A binder to the putative Se/S carrier protein-like domain-containing protein from Bacillota faces a chemically mixed site, where nonpolar side chains lie among hydroxyl groups, a histidine and several basic residues. Covering such a surface means displacing water while still giving the buried polar groups partners.

The target sequence is: MQEYGVVLFYSTHEAMKAEKLAKEAQLNVRIIPTPEKIHASCGFSLKYELAEEAALCARLLQAEVQAEGFYHVKREGLKTEYELREDL

The starting binder, a nanobody, is: ELQLVESGGGLVQAGGSLTVSCAASGDTSGVNAMGWSRQAPGKERELVAEIIKETFKVYADTVKGRFTISRDNAKNTLYLQMNSLKPEDTAMYYCAALEVLSPEGVATHWGQGTQVTVSG

The predicted pose of the binder on its target:
Amino acid sequence: MQEYGVVLFYSTHEAMKAEKLAKEAQLNVRIIPTPEKIHASCGFSLKYELAEEAALCARLLQAEVQAEGFYHVKREGLKTEYELREDL
Amino acid sequence: ELQLVESGGGLVQAGGSLTVSCAASGDTSGVNAMGWSRQAPGKERELVAEIIKETFKVYADTVKGRFTISRDNAKNTLYLQMNSLKPEDTAMYYCAALEVLSPEGVATHWGQGTQVTVSG
Repeated sequence: MQEYGVVLFYSTHEAMKAEKLAKEAQLNVRIIPTPEKIHASCGFSLKYELAEEAALCARLLQAEVQAEGFYHVKREGLKTEYELREDL
Repeated sequence: ELQLVESGGGLVQAGGSLTVSCAASGDTSGVNAMGWSRQAPGKERELVAEIIKETFKVYADTVKGRFTISRDNAKNTLYLQMNSLKPEDTAMYYCAALEVLSPEGVATHWGQGTQVTVSG
């Protein structure tokens, strides 16, 4: 079972800025194509570790990078479940 | 390896127009987004415009109505038409492309930039 976060952005520029900010803070992130089941304005998202979510959110807020939404993803074998996090 | 080369920058008077180009070389089949960002001295790099999946366009509020992004897939070239230029548009303009390598792999490509200077 794999669990991770996916944060969506309104543009590829914001996704790239978010990746740079997170990596400078030594967070384990990378840009991925937005999963097809997730509806998003932009087709690129940032994959992140759930344990680092609070640190990531703080960095995005400090830099005024606007996230379109956050999803928690559970992958078990060939099954993948997506949970929108409205509290983030 | 995918390479991006910008051209068309230069000096132009306020109110003038300029087109910058970004030529992509190599295999572009995985490139799902391309765009323009700019950086003025002492400022952070900011979005100007981008095009996603050939038709979805995003513009910074500061350039809406003045700038037009387009992509010619036959020539693998991205364009930015800049009209009604202002001194505040003075910056190094960078081309970027996002290449999808796999369902969880994206490569980010940047050009070296082309300088646009708006005087007056």

All structures and effects on binding here are computed, not measured. Residues are numbered sequentially along each chain, not by an antibody scheme. Each variant is made from, and compared with, the reference: the best binder so far.

## Variant 1: p.Glu104Arg

Does this CDR3 charge reversal reduce binding?

Result: Yes, predicted binding falls sharply, and the reference stays. Binder Glu104 forms salt bridges with target Arg30, Lys47 and Arg75 and a hydrogen bond with Tyr4. The arginine variant cannot be placed reliably, probably because it brings positive charge to a positive cluster.

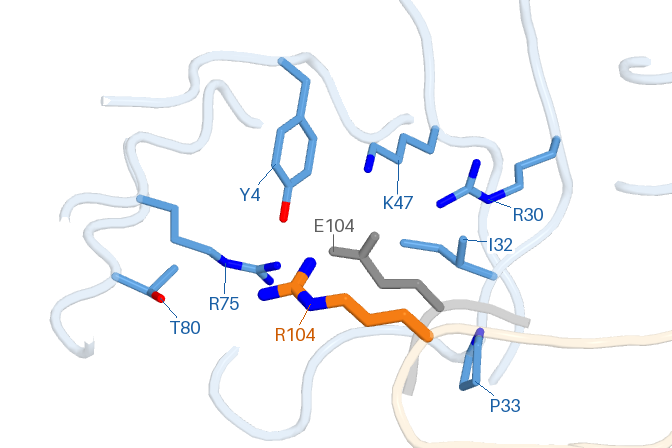
p.Glu104Arg on the reference pose near target Arg30, Lys47 and Arg75, with the old side chain gray, the new one orange and target residues blue. In every panel, a dashed line is a polar contact in that particular model; a bond that most other predictions lack is treated as absent in the text.

## Variant 2: p.Val58Ile

How does this CDR2 substitution affect the bound state?

Result: The modelled bound state is stabilised, and this becomes the reference. Valine only grazes target Tyr10, whereas isoleucine rests against Ser11. Its extra carbon plausibly closes a small gap.

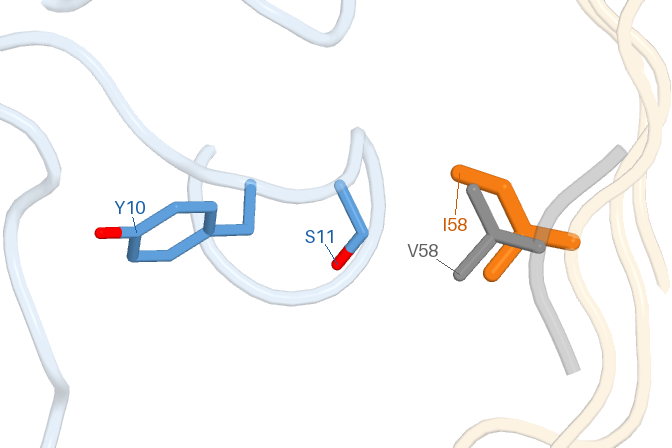
p.Val58Ile beside target Tyr10 and Ser11.

## Variant 3: p.Asn32Arg

Does this CDR1 variant bind more tightly than the reference?

Result: Yes, it is predicted to bind more tightly, and the substitution is kept. Both asparagine and arginine lie against target Phe44, so the contacts do not explain the gain.

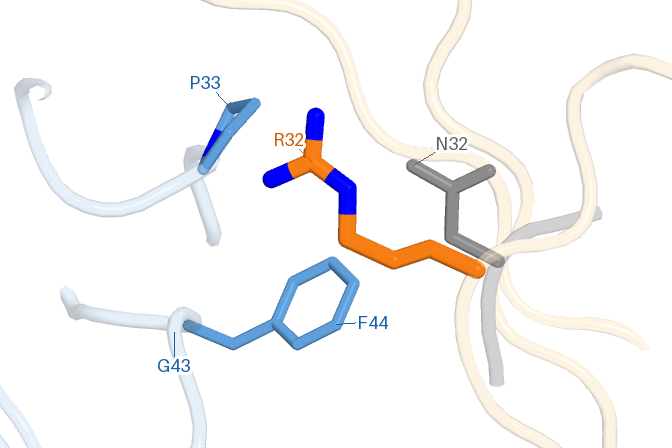
p.Asn32Arg beside target Pro33, Gly43 and Phe44.

## Variant 4: p.Leu98Phe

Is binding preserved with an aromatic ring at this CDR3 position?

Result: No, predicted binding is greatly reduced, and leucine stays. Binder Leu98 nestles against target Thr12, Met16 and Phe44. With phenylalanine no dependable binding arrangement emerges, suggesting that this patch needs a particular shape as well as nonpolar character.

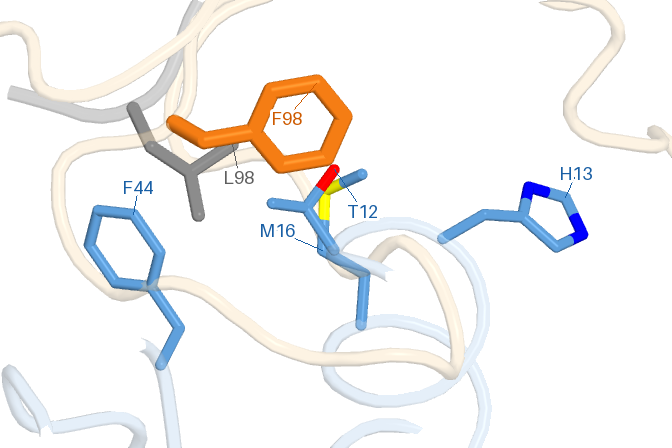
p.Leu98Phe on the reference pose near target Thr12, Met16 and Phe44.

## Variant 5: p.Glu50Arg and p.Leu98Ile

Do these CDR2 and CDR3 substitutions loosen the binder's hold?

Result: Yes, the predicted hold is far weaker, and neither is kept. Binder Glu50 hydrogen-bonds to target Thr12 and to the backbone of Thr12 and His13, while binder Leu98 meets the nearby nonpolar patch. The variant has no reliable pose. Arginine cannot accept hydrogen bonds as glutamate does, and isoleucine branches differently from leucine, so either could be responsible.

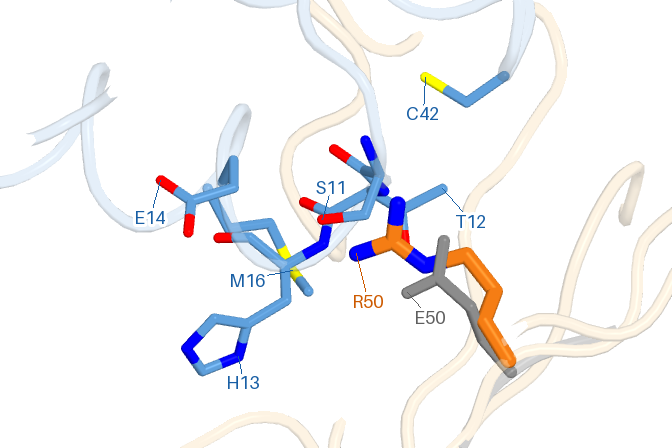
p.Glu50Arg on the reference pose near target Ser11, Thr12 and His13.

## Variant 6: p.Leu98Met and p.Gly105Ser

What does this CDR3 pair do to the strength of the complex?

Result: It greatly weakens the modelled complex and is dropped. Methionine keeps leucine's partners and adds target Ile31. Serine brushes target Ile31 and Pro33, where glycine brushes Pro33, and the binder shifts. An added contact need not mean a better fit, though neither substitution can be blamed individually.

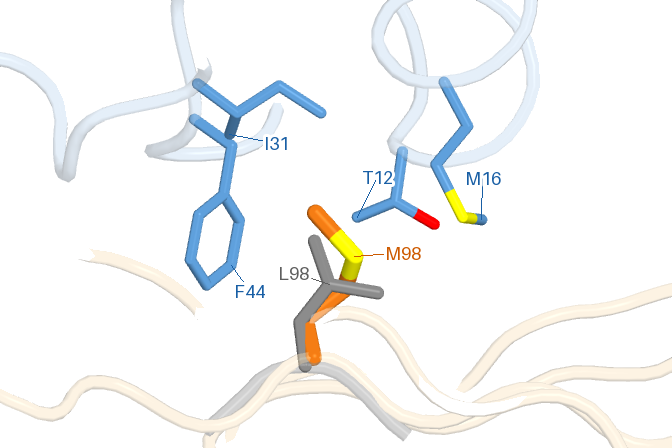
p.Leu98Met among target Thr12, Met16, Ile31 and Phe44.

## Variant 7: p.Lys57Leu and p.Pro103Ala

Do these CDR2 and CDR3 substitutions reduce binding?

Result: No, they increase predicted binding, and both enter the reference. Binder position 57 has no persistent target contact before or after, and position 103 only skims target Ile32 and Pro33 either way. The contacts neither explain the gain nor show which substitution supplies it.

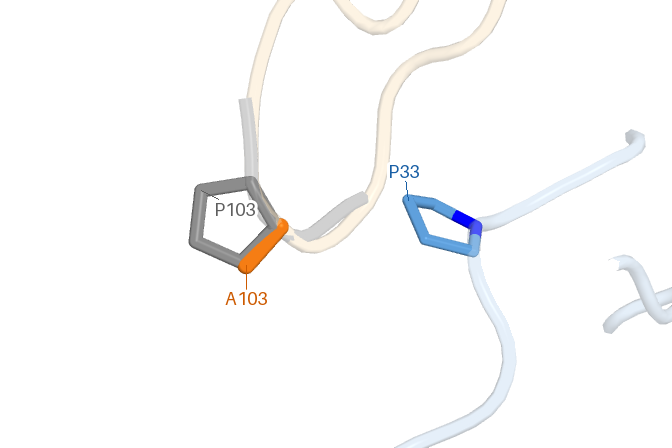
p.Pro103Ala beside target Pro33.

## Variant 8: p.Thr108Pro

How would you characterise this CDR3 substitution's impact on the bound state?

Result: The computed bound state is strongly destabilised, so threonine stays. Both residues contact target Met16. The variant even gains backbone hydrogen bonds from binder Arg45 to target His13 and from binder Val106 to target Ile31, leaving the loss unexplained by contacts. Proline's constrained backbone may suit the loop poorly.

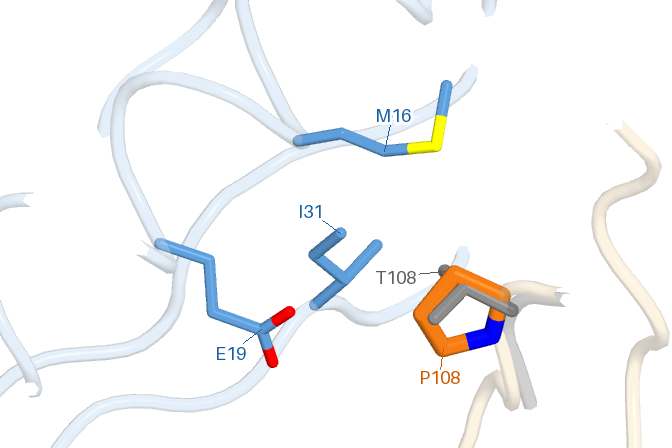
p.Thr108Pro near target Met16, Glu19 and Ile31.

## Variant 9: p.Glu50Ser and p.Thr108Arg

Does this double variant bind more tightly than the reference?

Result: No; predicted binding is much weaker, and both substitutions are dropped. The binder sits differently: position 50 trades its hydrogen bonds to target Thr12 and His13 for a glancing contact with Leu61. Binder position 108 leaves target Met16 for a salt bridge with Glu64. Losing the glutamate may unseat the binder, but that change is not isolated.

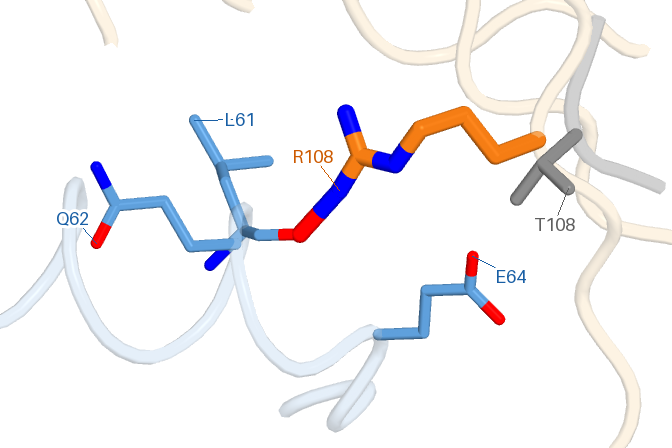
p.Thr108Arg near target Leu61, Gln62 and Glu64, with the reference binder laid onto the variant's pose.

## Variant 10: p.Glu104Ala

Is binding preserved with a small, neutral side chain here?

Result: No, it is predicted to drop steeply, and glutamate stays. Alanine cannot form the salt bridges to target Arg30, Lys47 and Arg75, and the variant's placement is uncertain. Simply avoiding positive charge is apparently not enough.

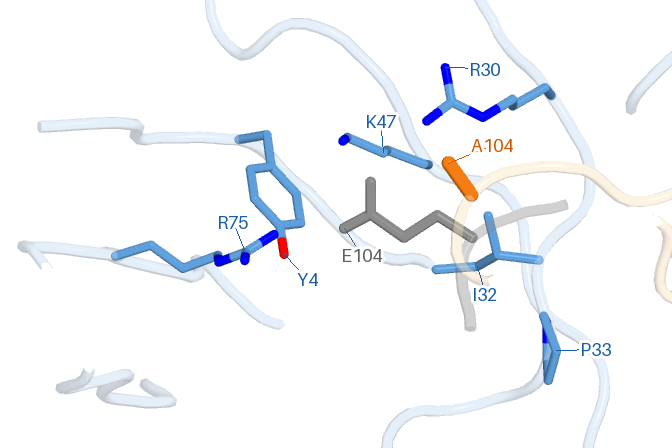
p.Glu104Ala on the reference pose near target Arg30, Lys47 and Arg75.

## Variant 11: p.Arg32Leu

Does leucine at this CDR1 position reduce how well the binder holds on?

Result: Yes, the expected hold is greatly reduced, and arginine stays. Binder Arg32 lies against target Phe44, while the leucine variant finds no convincing pose. Since asparagine also supports that contact, a polar end may matter here, even beside an aromatic ring.

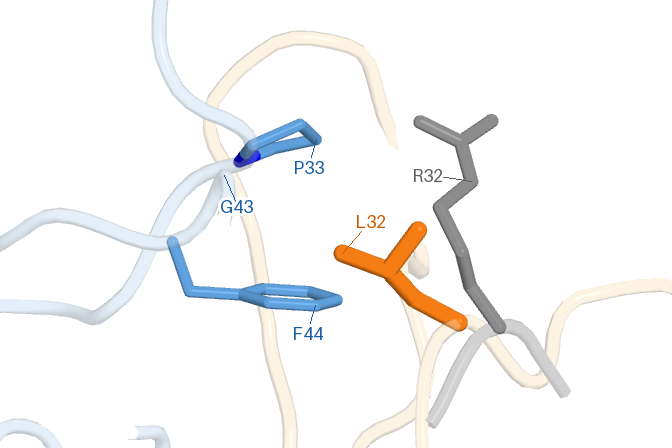
p.Arg32Leu on the reference pose near target Pro33, Gly43 and Phe44.

## Variant 12: p.Glu104Asp

What does shortening this side chain do to the strength of the complex?

Result: Nothing notable is predicted, and the reference stands. Aspartate keeps the salt bridges to target Arg30 and Lys47 and the backbone hydrogen bond to Arg30, but loses Arg75. Alongside the arginine and alanine variants, this suggests that negative charge matters more than reach.

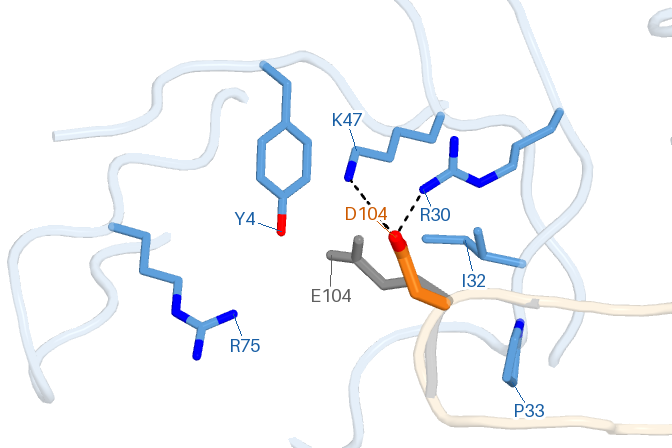
p.Glu104Asp near target Arg30, Lys47 and Arg75.

## Variant 13: p.Leu98Tyr

Does tyrosine at this CDR3 position reduce binding?

Result: Yes, it reduces predicted binding severely and is not kept. Leucine's fit against target Thr12, Met16 and Phe44 gives way to an uncertain arrangement. As with phenylalanine, the ring is probably too bulky.

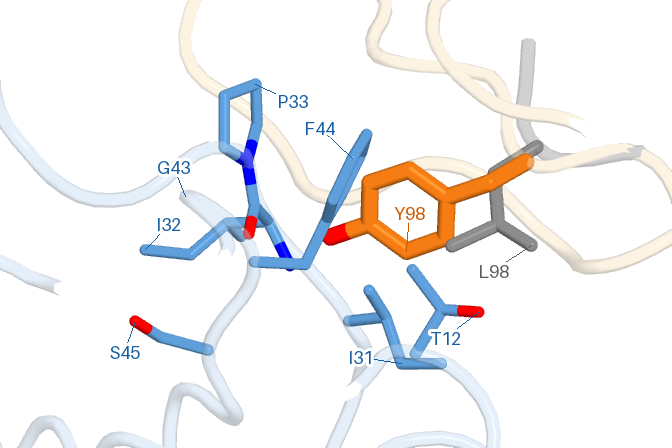
p.Leu98Tyr on the reference pose near target Thr12, Ile31 and Phe44.

## Variant 14: p.Gly105Gln

How does adding this CDR3 side chain affect the bound state?

Result: The modelled bound state is about as stable, and glycine stays. Glycine grazes target Ile31 and Pro33, and glutamine adds only a faint contact with Ile32. The position seems to have room but little to grip.

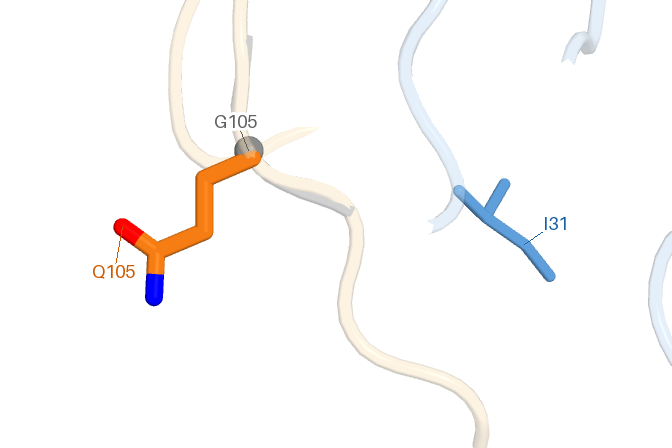
p.Gly105Gln beside target Ile31.

## Variant 15: p.Ile52Phe

Does this CDR2 variant bind more tightly than the reference?

Result: No; computed binding is far weaker, so isoleucine stays. Binder Ile52 sits against target Thr12 and Cys42, whereas phenylalanine meets Gly43 and Phe44. Binder Phe56 also loses target Ser41. The ring appears to disturb CDR2 packing more than new contacts elsewhere can offset.

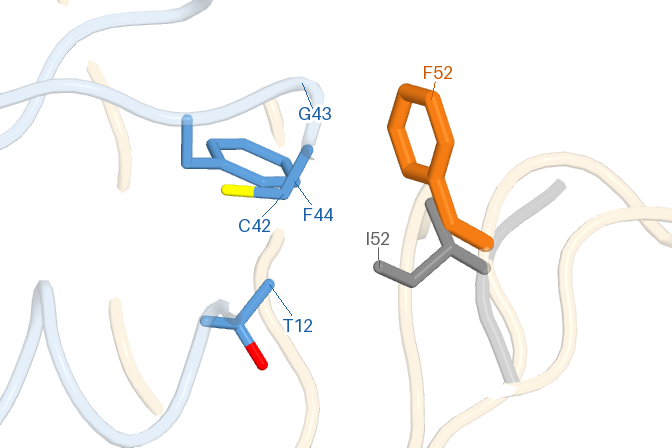
p.Ile52Phe among target Thr12, Cys42, Gly43 and Phe44.

## Variant 16: p.Val100Phe

Is binding preserved with this larger CDR3 side chain?

Result: No, predicted binding is much reduced, and valine stays. Binder Val100 tucks against target Pro33 and Phe44. The variant cannot be positioned with confidence, plausibly because its ring crowds that surface.

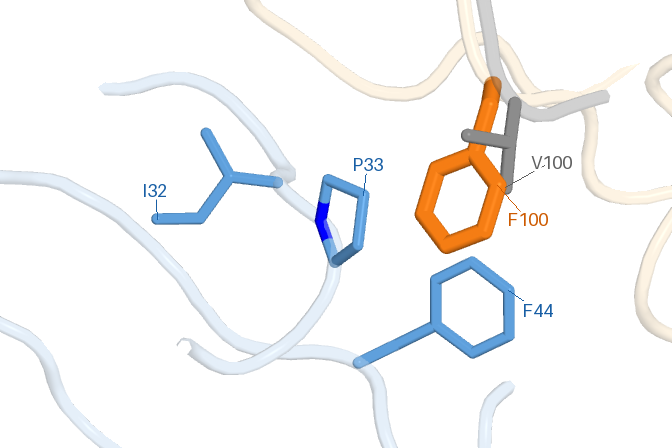
p.Val100Phe on the reference pose near target Ile32, Pro33 and Phe44.

## What the target favours

The best design is variant 7, carrying p.Asn32Arg, p.Lys57Leu, p.Val58Ile and p.Pro103Ala. It is predicted to bind far better than the start, with moderate confidence in its interface.

Its sequence is: ELQLVESGGGLVQAGGSLTVSCAASGDTSGVRAMGWSRQAPGKERELVAEIIKETFLIYADTVKGRFTISRDNAKNTLYLQMNSLKPEDTAMYYCAALEVLSAEGVATHWGQGTQVTVSG

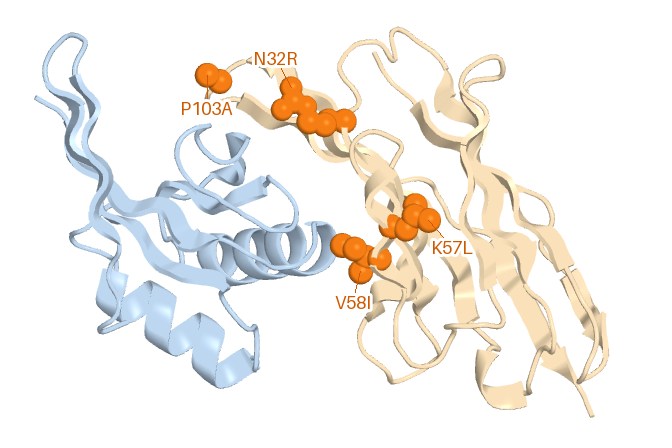
The final complex, with the target pale blue, the binder pale orange and side chains that differ from the start as orange spheres.

The predictions favour an acid, glutamate or aspartate, at binder position 104, facing the target's Arg30, Lys47 and Arg75 cluster. They also favour keeping binder Glu50 against target Thr12 and His13, although that evidence comes from paired substitutions.

Between these polar anchors they favour aliphatic side chains: binder Ile52 on target Thr12 and Cys42, binder Leu98 on target Thr12, Met16 and Phe44, and binder Val100 on target Pro33 and Phe44. Arginine is preferred at binder position 32 and isoleucine at 58, with Leu57 and Ala103 supported only as a pair. Other contacts, including binder Val106 on target Phe44 and binder Trp110 on target Met16, remain untested by substitution.

In the binder, the predictions argue against aromatic rings at 52, 98 and 100, alanine or arginine at 104, leucine at 32 and proline at 108. Matching charge and shape appears to count for more than adding bulk or contacts.